# Shaping a Minibinder for a DUF2524 Family Protein

Let us begin with a phenylalanine. Its aromatic ring sits on a helix of our target, a DUF2524 family protein from Bacillaceae, in a site that mixes greasy side chains with charged and polar ones. Facing it is a minibinder of 84 residues. Every structure and binding change here is a computer prediction, not an observation.

Target sequence: MATRQSVEEHIQVCENSIVSAREQYEKAGMQEHYNEEEYTSSLQQLETAYNDLAKLAFSCNSQQRERLHRMRLQLQQLQNSMILRGH

Starting binder: SPVGFLIIFMYAIWLVELLNDDPEGMKYAQEIVELLGEGKITPEEAERLEEIFDKLIEANKDKEEVKEIIKGMREALEEIKAAQ

The two are predicted to dock like this:
Amino acid sequence: MATRQSVEEHIQVCENSIVSAREQYEKAGMQEHYNEEEYTSSLQQLETAYNDLAKLAFSCNSQQRERLHRMRLQLQQLQNSMILRGH
Amino acid sequence: SPVGFLIIFMYAIWLVELLNDDPEGMKYAQEIVELLGEGKITPEEAERLEEIFDKLIEANKDKEEVKEIIKGMREALEEIKAAQ
Repeated sequence: MATRQSVEEHIQVCENSIVSAREQYEKAGMQEHYNEEEYTSSLQQLETAYNDLAKLAFSCNSQQRERLHRMRLQLQQLQNSMILRGH
Repeated sequence: SPVGFLIIFMYAIWLVELLNDDPEGMKYAQEIVELLGEGKITPEEAERLEEIFDKLIEANKDKEEVKEIIKGMREALEEIKAAQ
């Protein structure tokens, strides 16, 4: 069973990955230094982080689940407004 | 493109949020994540996912969010299958 420290670290990795994907999406929208390969790589890093986090979700306590909830909302927002453009 | 996997993992986490006090629902959510874990989905795994989707809908007819989640997962699964 994962420790609270381990789950907290994975959540932070996911948060950083969301920031990176959003930055690449914003560059594409502003037509500044857009690189499709970097965008795809950012999404792949995010997918890997979310796969690891999803496996840990079953071991989360209620406070950690609230952090997962907020992160899920951030990813959903990115999907609805930002990632869908790249798809 | 990892978009299909991102979407389906996002919906899996949402499912955990809804069903965290339902042990059978949590077992299904866990199996979904395990089937997706290698980044590719065999036809056998896709069939098992569809079975799980049907079972989750049948067991949770009173929860409209479960229907929305499963619809999103099916769409993402079709996208993954098309890309492989």

The binder's first helix runs from target Leu43 and Glu47, past Tyr50, to His69 and Arg72, and its second helix covers target Phe58. Throughout, the residues we discuss up to position 37 belong to the binder, and those from 43 onward to the target.

## The face of the first helix

Our first variant combines Pro2Arg, Phe9Leu, Met10Gln and Glu17Trp. At the start, Pro2 rests on Leu43, Gln44 and Glu47, Phe9 on Tyr50 and Asn51, and Met10 on Arg72, Leu75 and Gln76. Glu17 hydrogen-bonds to His69 and forms a salt bridge with Arg72.

Predicted affinity decreases, and no reliable binding pose emerges. Losing greasy packing or the salt bridge could matter, but we cannot separate the causes.

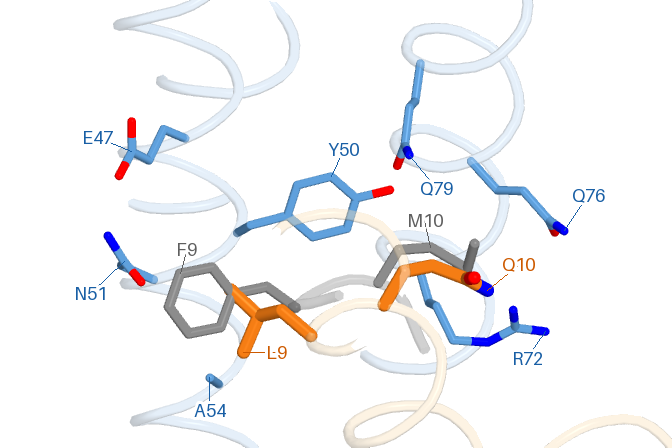
Met10Gln and Phe9Leu near target Tyr50, Asn51 and Arg72, with old side chains gray, new ones orange and target residues blue. These views use one predicted model apiece and draw its polar contacts as dashes; the text follows the consensus of the predictions, so the two can differ.

Back on the starting design, consider Ile8Leu, Phe9Ser, Met10Leu and Ile13Phe. Ile8 has no lasting partner, Phe9 and Met10 sit as before, and Ile13 nestles against Tyr50, Ala54 and Arg72. Here predicted affinity decreases sharply, and the binder's placement is uncertain. Plausibly serine offers too little surface, or phenylalanine crowds position 13.

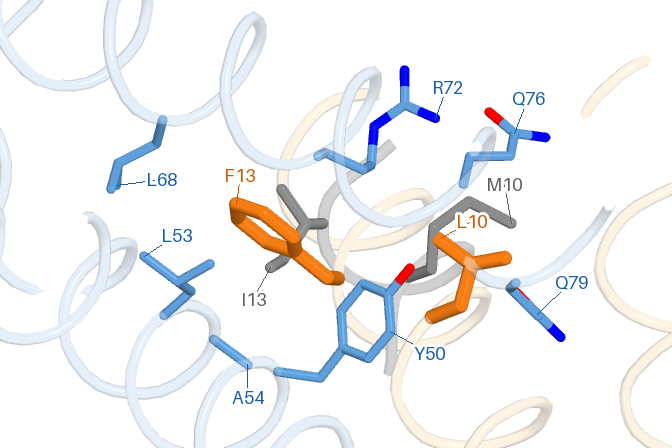
Ile13Phe and Met10Leu beside target Tyr50, Ala54 and Arg72.

Next come Phe5His, Leu6Met, Phe9Leu and, on the second helix, Gly37Gln. Phe5 leans on Glu47, Leu6 on Leu46 and Glu47, and Phe9 on Tyr50 and Asn51, while Gly37 just grazes Asn51.

Predicted affinity increases, making this the best design so far. Met6 extends to Tyr50, Leu9 keeps the old partners, and Gln37 hydrogen-bonds to Asn51. His5 only brushes Glu47, and Ile13 picks up Leu68. The added packing and hydrogen bond may both help, though neither is tested alone.

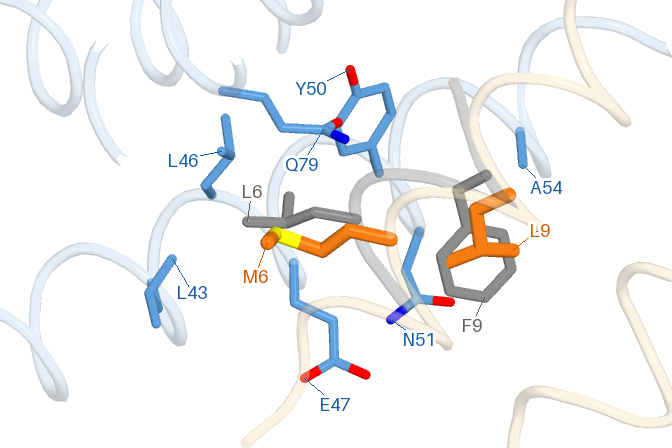
Leu6Met and Phe9Leu with target Leu46, Glu47, Tyr50 and Asn51.

## The helix tip and the central patch

With those substitutions carried forward, take Pro2His, where proline lies against Leu43 and Glu47. Predicted affinity is essentially unchanged, so proline stays. Histidine hydrogen-bonds to Glu47 but gives up Leu43, and Ile13 loses Leu68, so gains and losses may cancel.

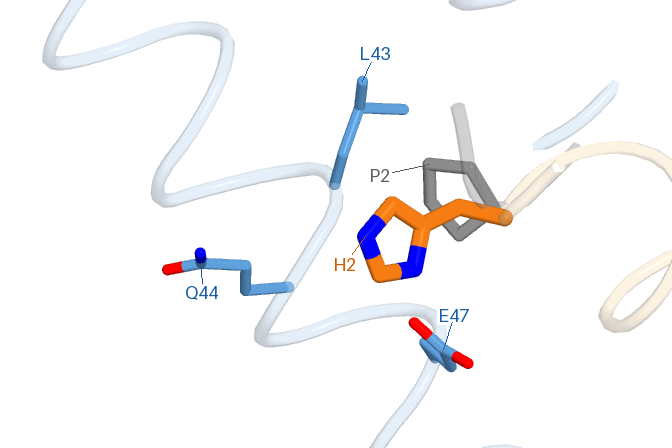
Pro2His beside target Leu43, Gln44 and Glu47.

What about Met10Arg with Ile13Lys? Met10 now contacts Tyr50, Arg72 and Gln76, and Ile13 sits among Leu53, Ala54, Leu68 and Arg72. The result is a large decrease in predicted affinity, with no dependable pose. Positive charges probably fit poorly on a greasy patch beside a target arginine.

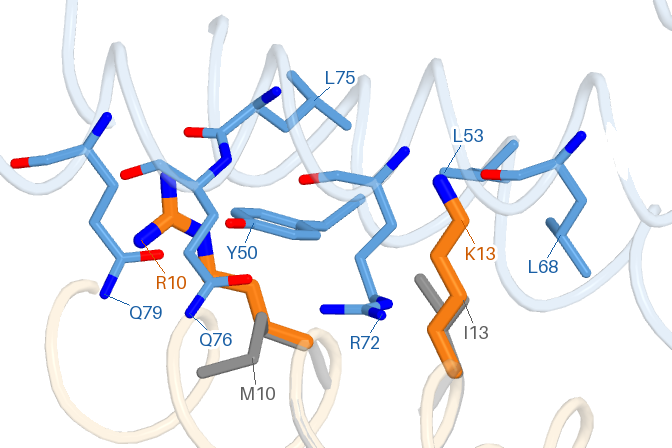
Met10Arg and Ile13Lys, overlaid on the earlier pose, near target Tyr50, Leu53 and Arg72.

Now we pair Val3Ile with Ala29Glu. Val3 lightly touches Leu43 and Ile83, while Ala29, on the second helix, lies against Phe58. Predicted affinity decreases steeply.

The binder shifts, bringing Ile3 onto Leu75, Leu78, Gln79 and Met82, with Ile7 settling nearby. But Glu29 finds no stable partner, and Leu9, Met10 and Ile13 lose Asn51, Gln76 and Arg72, respectively. Perhaps a carboxylate beside the ring displaces the binder, although the larger Ile3 could also contribute.

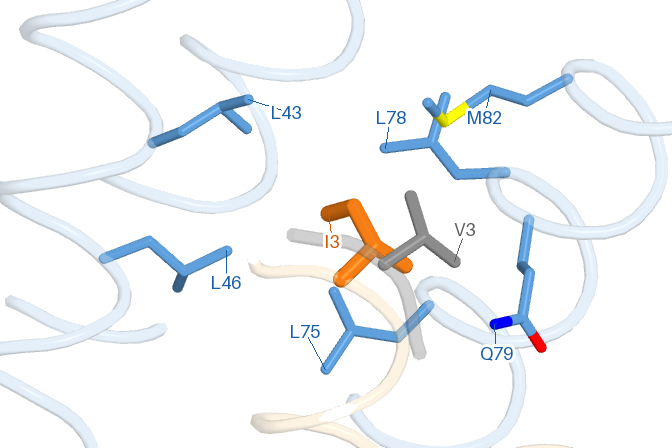
Val3Ile, with the old binder overlaid on the new pose, near target Leu75, Leu78, Gln79 and Met82.

Pro2Lys again replaces the proline over Leu43 and Glu47. Predicted affinity holds about level, and we keep proline. Lysine retains both partners and adds a salt bridge to Glu47, but at a helix tip, competition from water may leave such a bridge worth little.

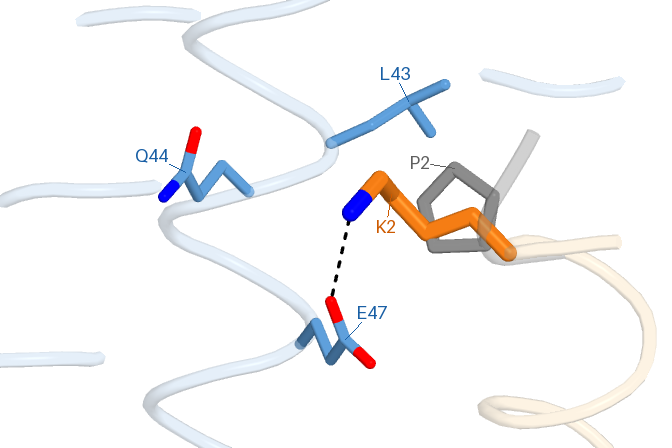
Pro2Lys with target Leu43, Gln44 and Glu47.

## The second helix and the connecting loop

Gln30Met and Gln37Thr replace a glutamine resting on Phe58 and one hydrogen-bonded to Asn51. This pair decreases predicted affinity. The binder adopts a different pose, with Met30 still on Phe58 and Thr37 only skimming Asn51 and Ala54. Threonine may be too short to keep the bond, though its effect is not isolated.

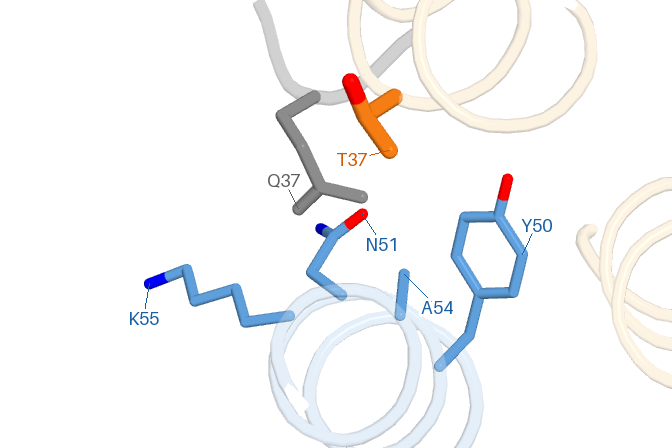
Gln37Thr near target Asn51, Ala54 and Lys55.

The next variant carries His5Lys, Leu9Asp, Val16Leu and Asn20Tyr. His5 brushes Glu47, Leu9 covers Tyr50 and Asn51, Val16 meets Ala57 and Phe58, and Asn20, in the loop, touches Arg65. Predicted affinity decreases greatly, and the complex cannot be modelled with confidence. One suspect is aspartate, which would put a charge where leucine lay against an aromatic ring.

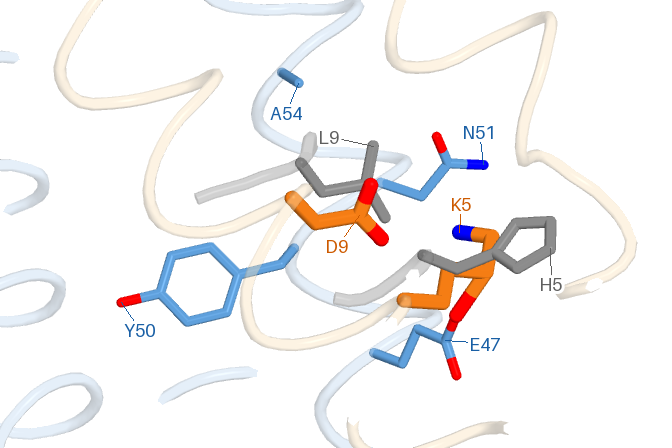
Leu9Asp and His5Lys beside target Glu47, Tyr50 and Asn51.

Now put Asn20Tyr together with Glu17Tyr. Asn20 lies on Arg65, while Glu17 has its hydrogen bond to His69 and salt bridge to Arg72. We get an increase in predicted affinity, and both tyrosines join the best design so far.

Tyr17 rests against Glu66 and His69 and hydrogen-bonds to Glu66, while Tyr20 lies on Arg65. Broad rings with polar tips may suit these partners well enough to outweigh losing the salt bridge and Ile13's contact with Leu68. We cannot divide the credit between them.

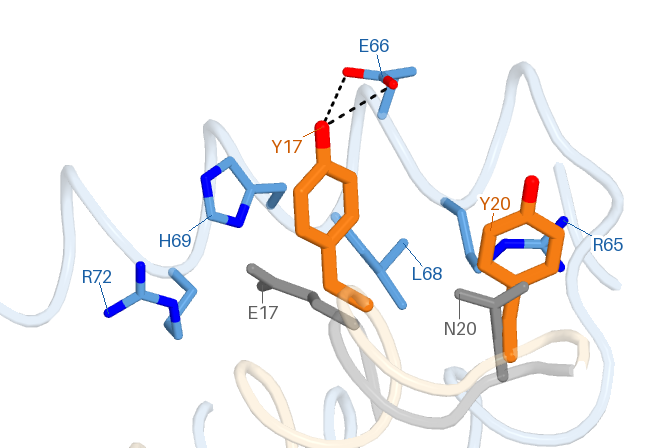
Glu17Tyr and Asn20Tyr with target Arg65, Glu66, His69 and Arg72.

## Around target Gln79 and Glu47

Ile7Asn changes a first-helix residue that hardly reaches Gln79. Predicted affinity increases strongly, and Asn7 is carried forward. It hydrogen-bonds to Gln79, Met6 now reaches that glutamine too, and His5 settles against Glu47 with a hydrogen bond. Pairing amide with amide seems to seat this whole turn of helix more snugly.

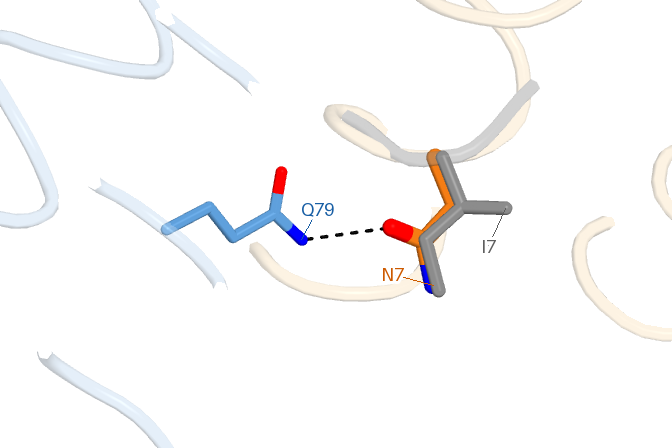
Ile7Asn beside target Gln79.

On that background, His5Tyr replaces the histidine bonded to Glu47. A large decrease in predicted affinity follows. Tyrosine makes only glancing contact with Glu47, the pose shifts, and Pro2 leaves Leu43 and Glu47. The longer side chain probably cannot place its hydrogen-bond donor where histidine does.

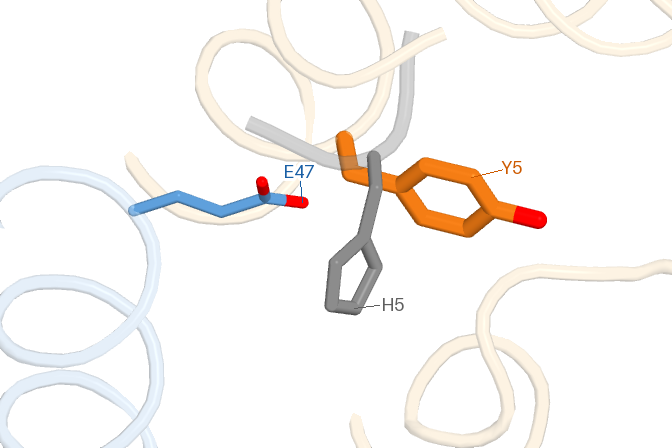
His5Tyr beside target Glu47.

## Across target Tyr50 and Phe58

Consider Met6Gly, Leu9Met, Ile13Lys and Gln37Lys. Met6 spans Leu43, Leu46, Glu47, Tyr50 and Gln79, and Leu9 meets Tyr50 and Asn51. Ile13 contacts Tyr50, Leu53, Ala54 and Arg72, while Gln37 by now only grazes Lys55.

Predicted affinity decreases sharply, leaving no trustworthy pose. Glycine removes a well-packed side chain and tends to loosen helices, and lysine again brings charge to position 13. Either could be costly.

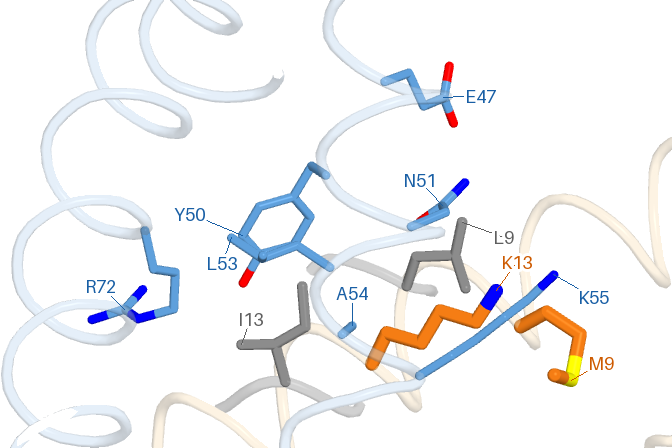
Ile13Lys and Leu9Met among target Tyr50, Asn51, Leu53, Ala54 and Arg72.

Another variant combines Val3Glu, His5Ser, Tyr20Ser and Gln30Arg. Val3 skims Gln79, His5 bonds to Glu47, Tyr20 covers Arg65, and Gln30 touches Phe58. Predicted affinity decreases by a wide margin.

Arg30 keeps Phe58, but Glu3 and Ser5 have no lasting partners, and Ser20 scarcely reaches Arg65. Pro2 disengages and Ile13 loses Tyr50. New contacts at Leu9, Ile13 and Trp14 apparently cannot make up for loosening both ends of the interface.

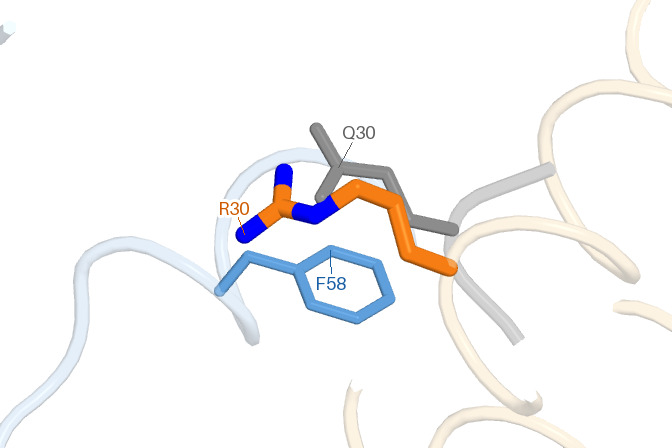
Gln30Arg beside target Phe58.

Met26Val alone alters a second-helix residue lying on Phe58. It greatly decreases predicted affinity, and the binder can no longer be placed reliably. Valine is greasy too, but it may be too short to reach the ring, and its branched shape is less comfortable in a helix.

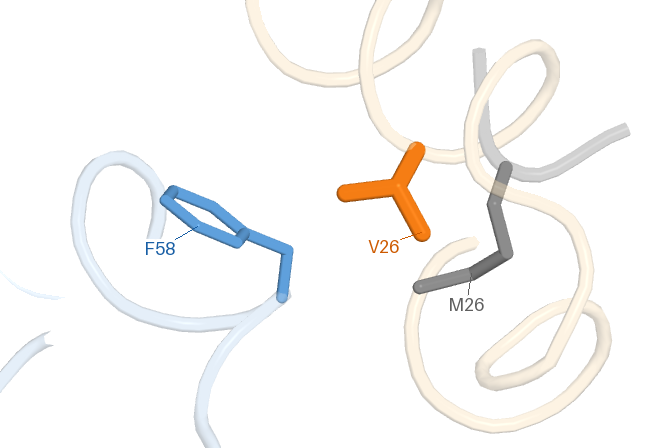
Met26Val beside target Phe58.

## Along the first helix

Met6Leu and Met10Leu exchange the methionines around Tyr50. Met6 also reaches Leu43, Leu46, Glu47 and Gln79, and Met10 reaches Arg72 and Gln76. The decrease in predicted affinity is large.

Leu10 keeps the same partners, but Leu6 loses Leu43 and Gln79, His5 lets go of Glu47, and Ile13 loses Tyr50. This suggests that methionine's length and flexibility matter at position 6, without clearing Leu10.

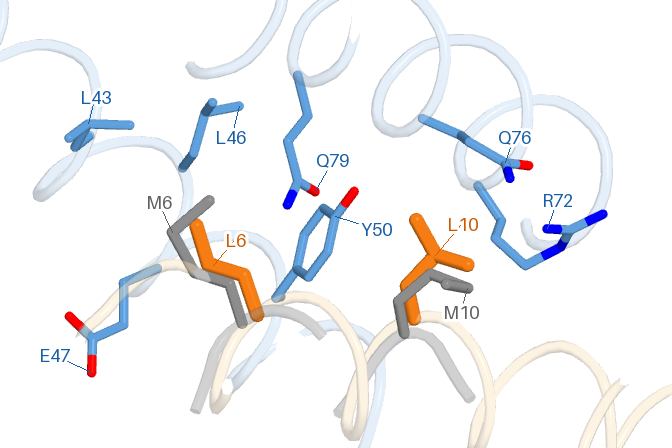
Met6Leu and Met10Leu with target Leu43, Tyr50, Arg72 and Gln79.

Met6Lys changes only the methionine stretching between Leu43, Tyr50 and Gln79. Predicted affinity decreases steeply, with no convincing pose. Lysine is similarly long and flexible, so the likely problem is burying its charge, even with Glu47 nearby.

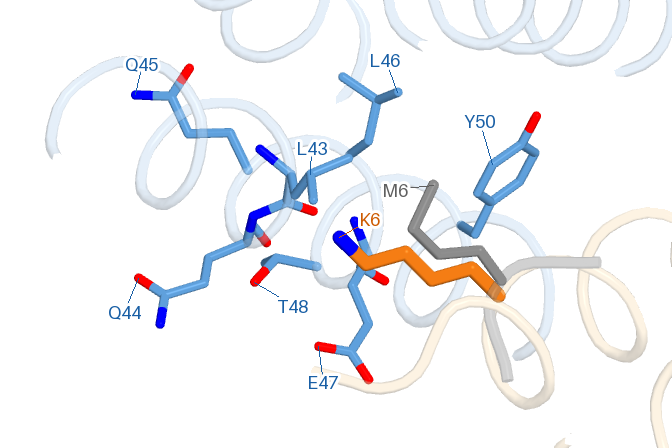
Met6Lys, overlaid on the earlier pose, near target Leu43, Leu46, Glu47 and Tyr50.

Asn7Met and Tyr17Ser replace the residues hydrogen-bonded to Gln79 and Glu66, with Tyr17 also lying against Arg65 and His69. Together they strongly decrease predicted affinity. Met7 touches Gln79 without the bond, and Ser17 merely brushes His69. Both losses plausibly contribute.

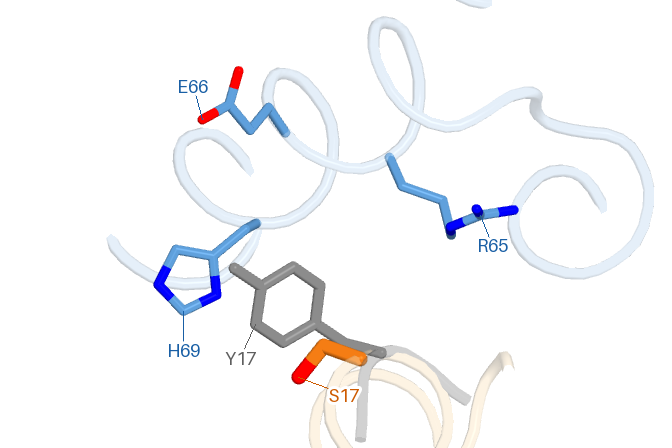
Tyr17Ser near target Arg65, Glu66 and His69.

## The whole interface

The best design overall comes from the Ile7Asn variant. It carries Phe5His, Leu6Met, Ile7Asn, Phe9Leu, Glu17Tyr, Asn20Tyr and Gly37Gln. Its predicted affinity is far above that of the start, and its interface is modelled with confidence.

Final binder: SPVGHMNILMYAIWLVYLLYDDPEGMKYAQEIVELLQEGKITPEEAERLEEIFDKLIEANKDKEEVKEIIKGMREALEEIKAAQ

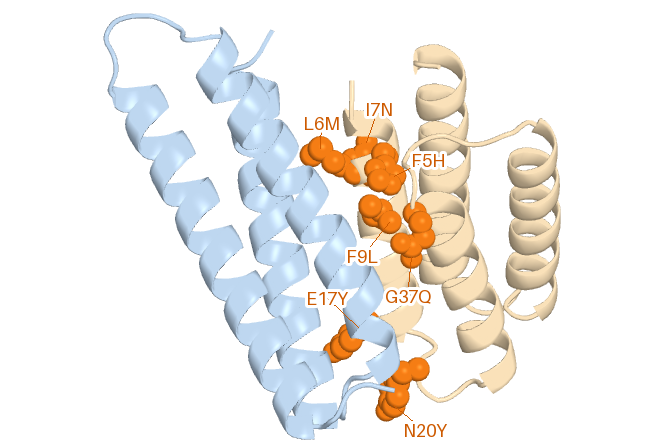
The final complex, with the target pale blue, the binder pale orange and side chains that differ from the start as orange spheres.

So what does this target want? The predictions favor a greasy stripe around target Tyr50, made of flexible methionines at binder positions 6 and 10, with Leu9 and Ile13 alongside. They favor enclosing target Phe58 with Val16, a long Met26, a small Ala29, Gln30 and Val33.

Around that core, they favor polar groups with the right reach: His5 for target Glu47, Asn7 for Gln79 and Tyr17 for Glu66, with Tyr20 against Arg65. Single substitutions support the choices at positions 5, 6, 7 and 26, while the others rest on grouped changes or modelled contacts alone.

The predictions argue against charge in the greasy stripe or at position 29, and against shortening the side chains that reach Phe58, Arg65 and Glu66. Position 2 tolerates histidine or lysine, but an extra polar bond there brings no clear gain in predicted affinity.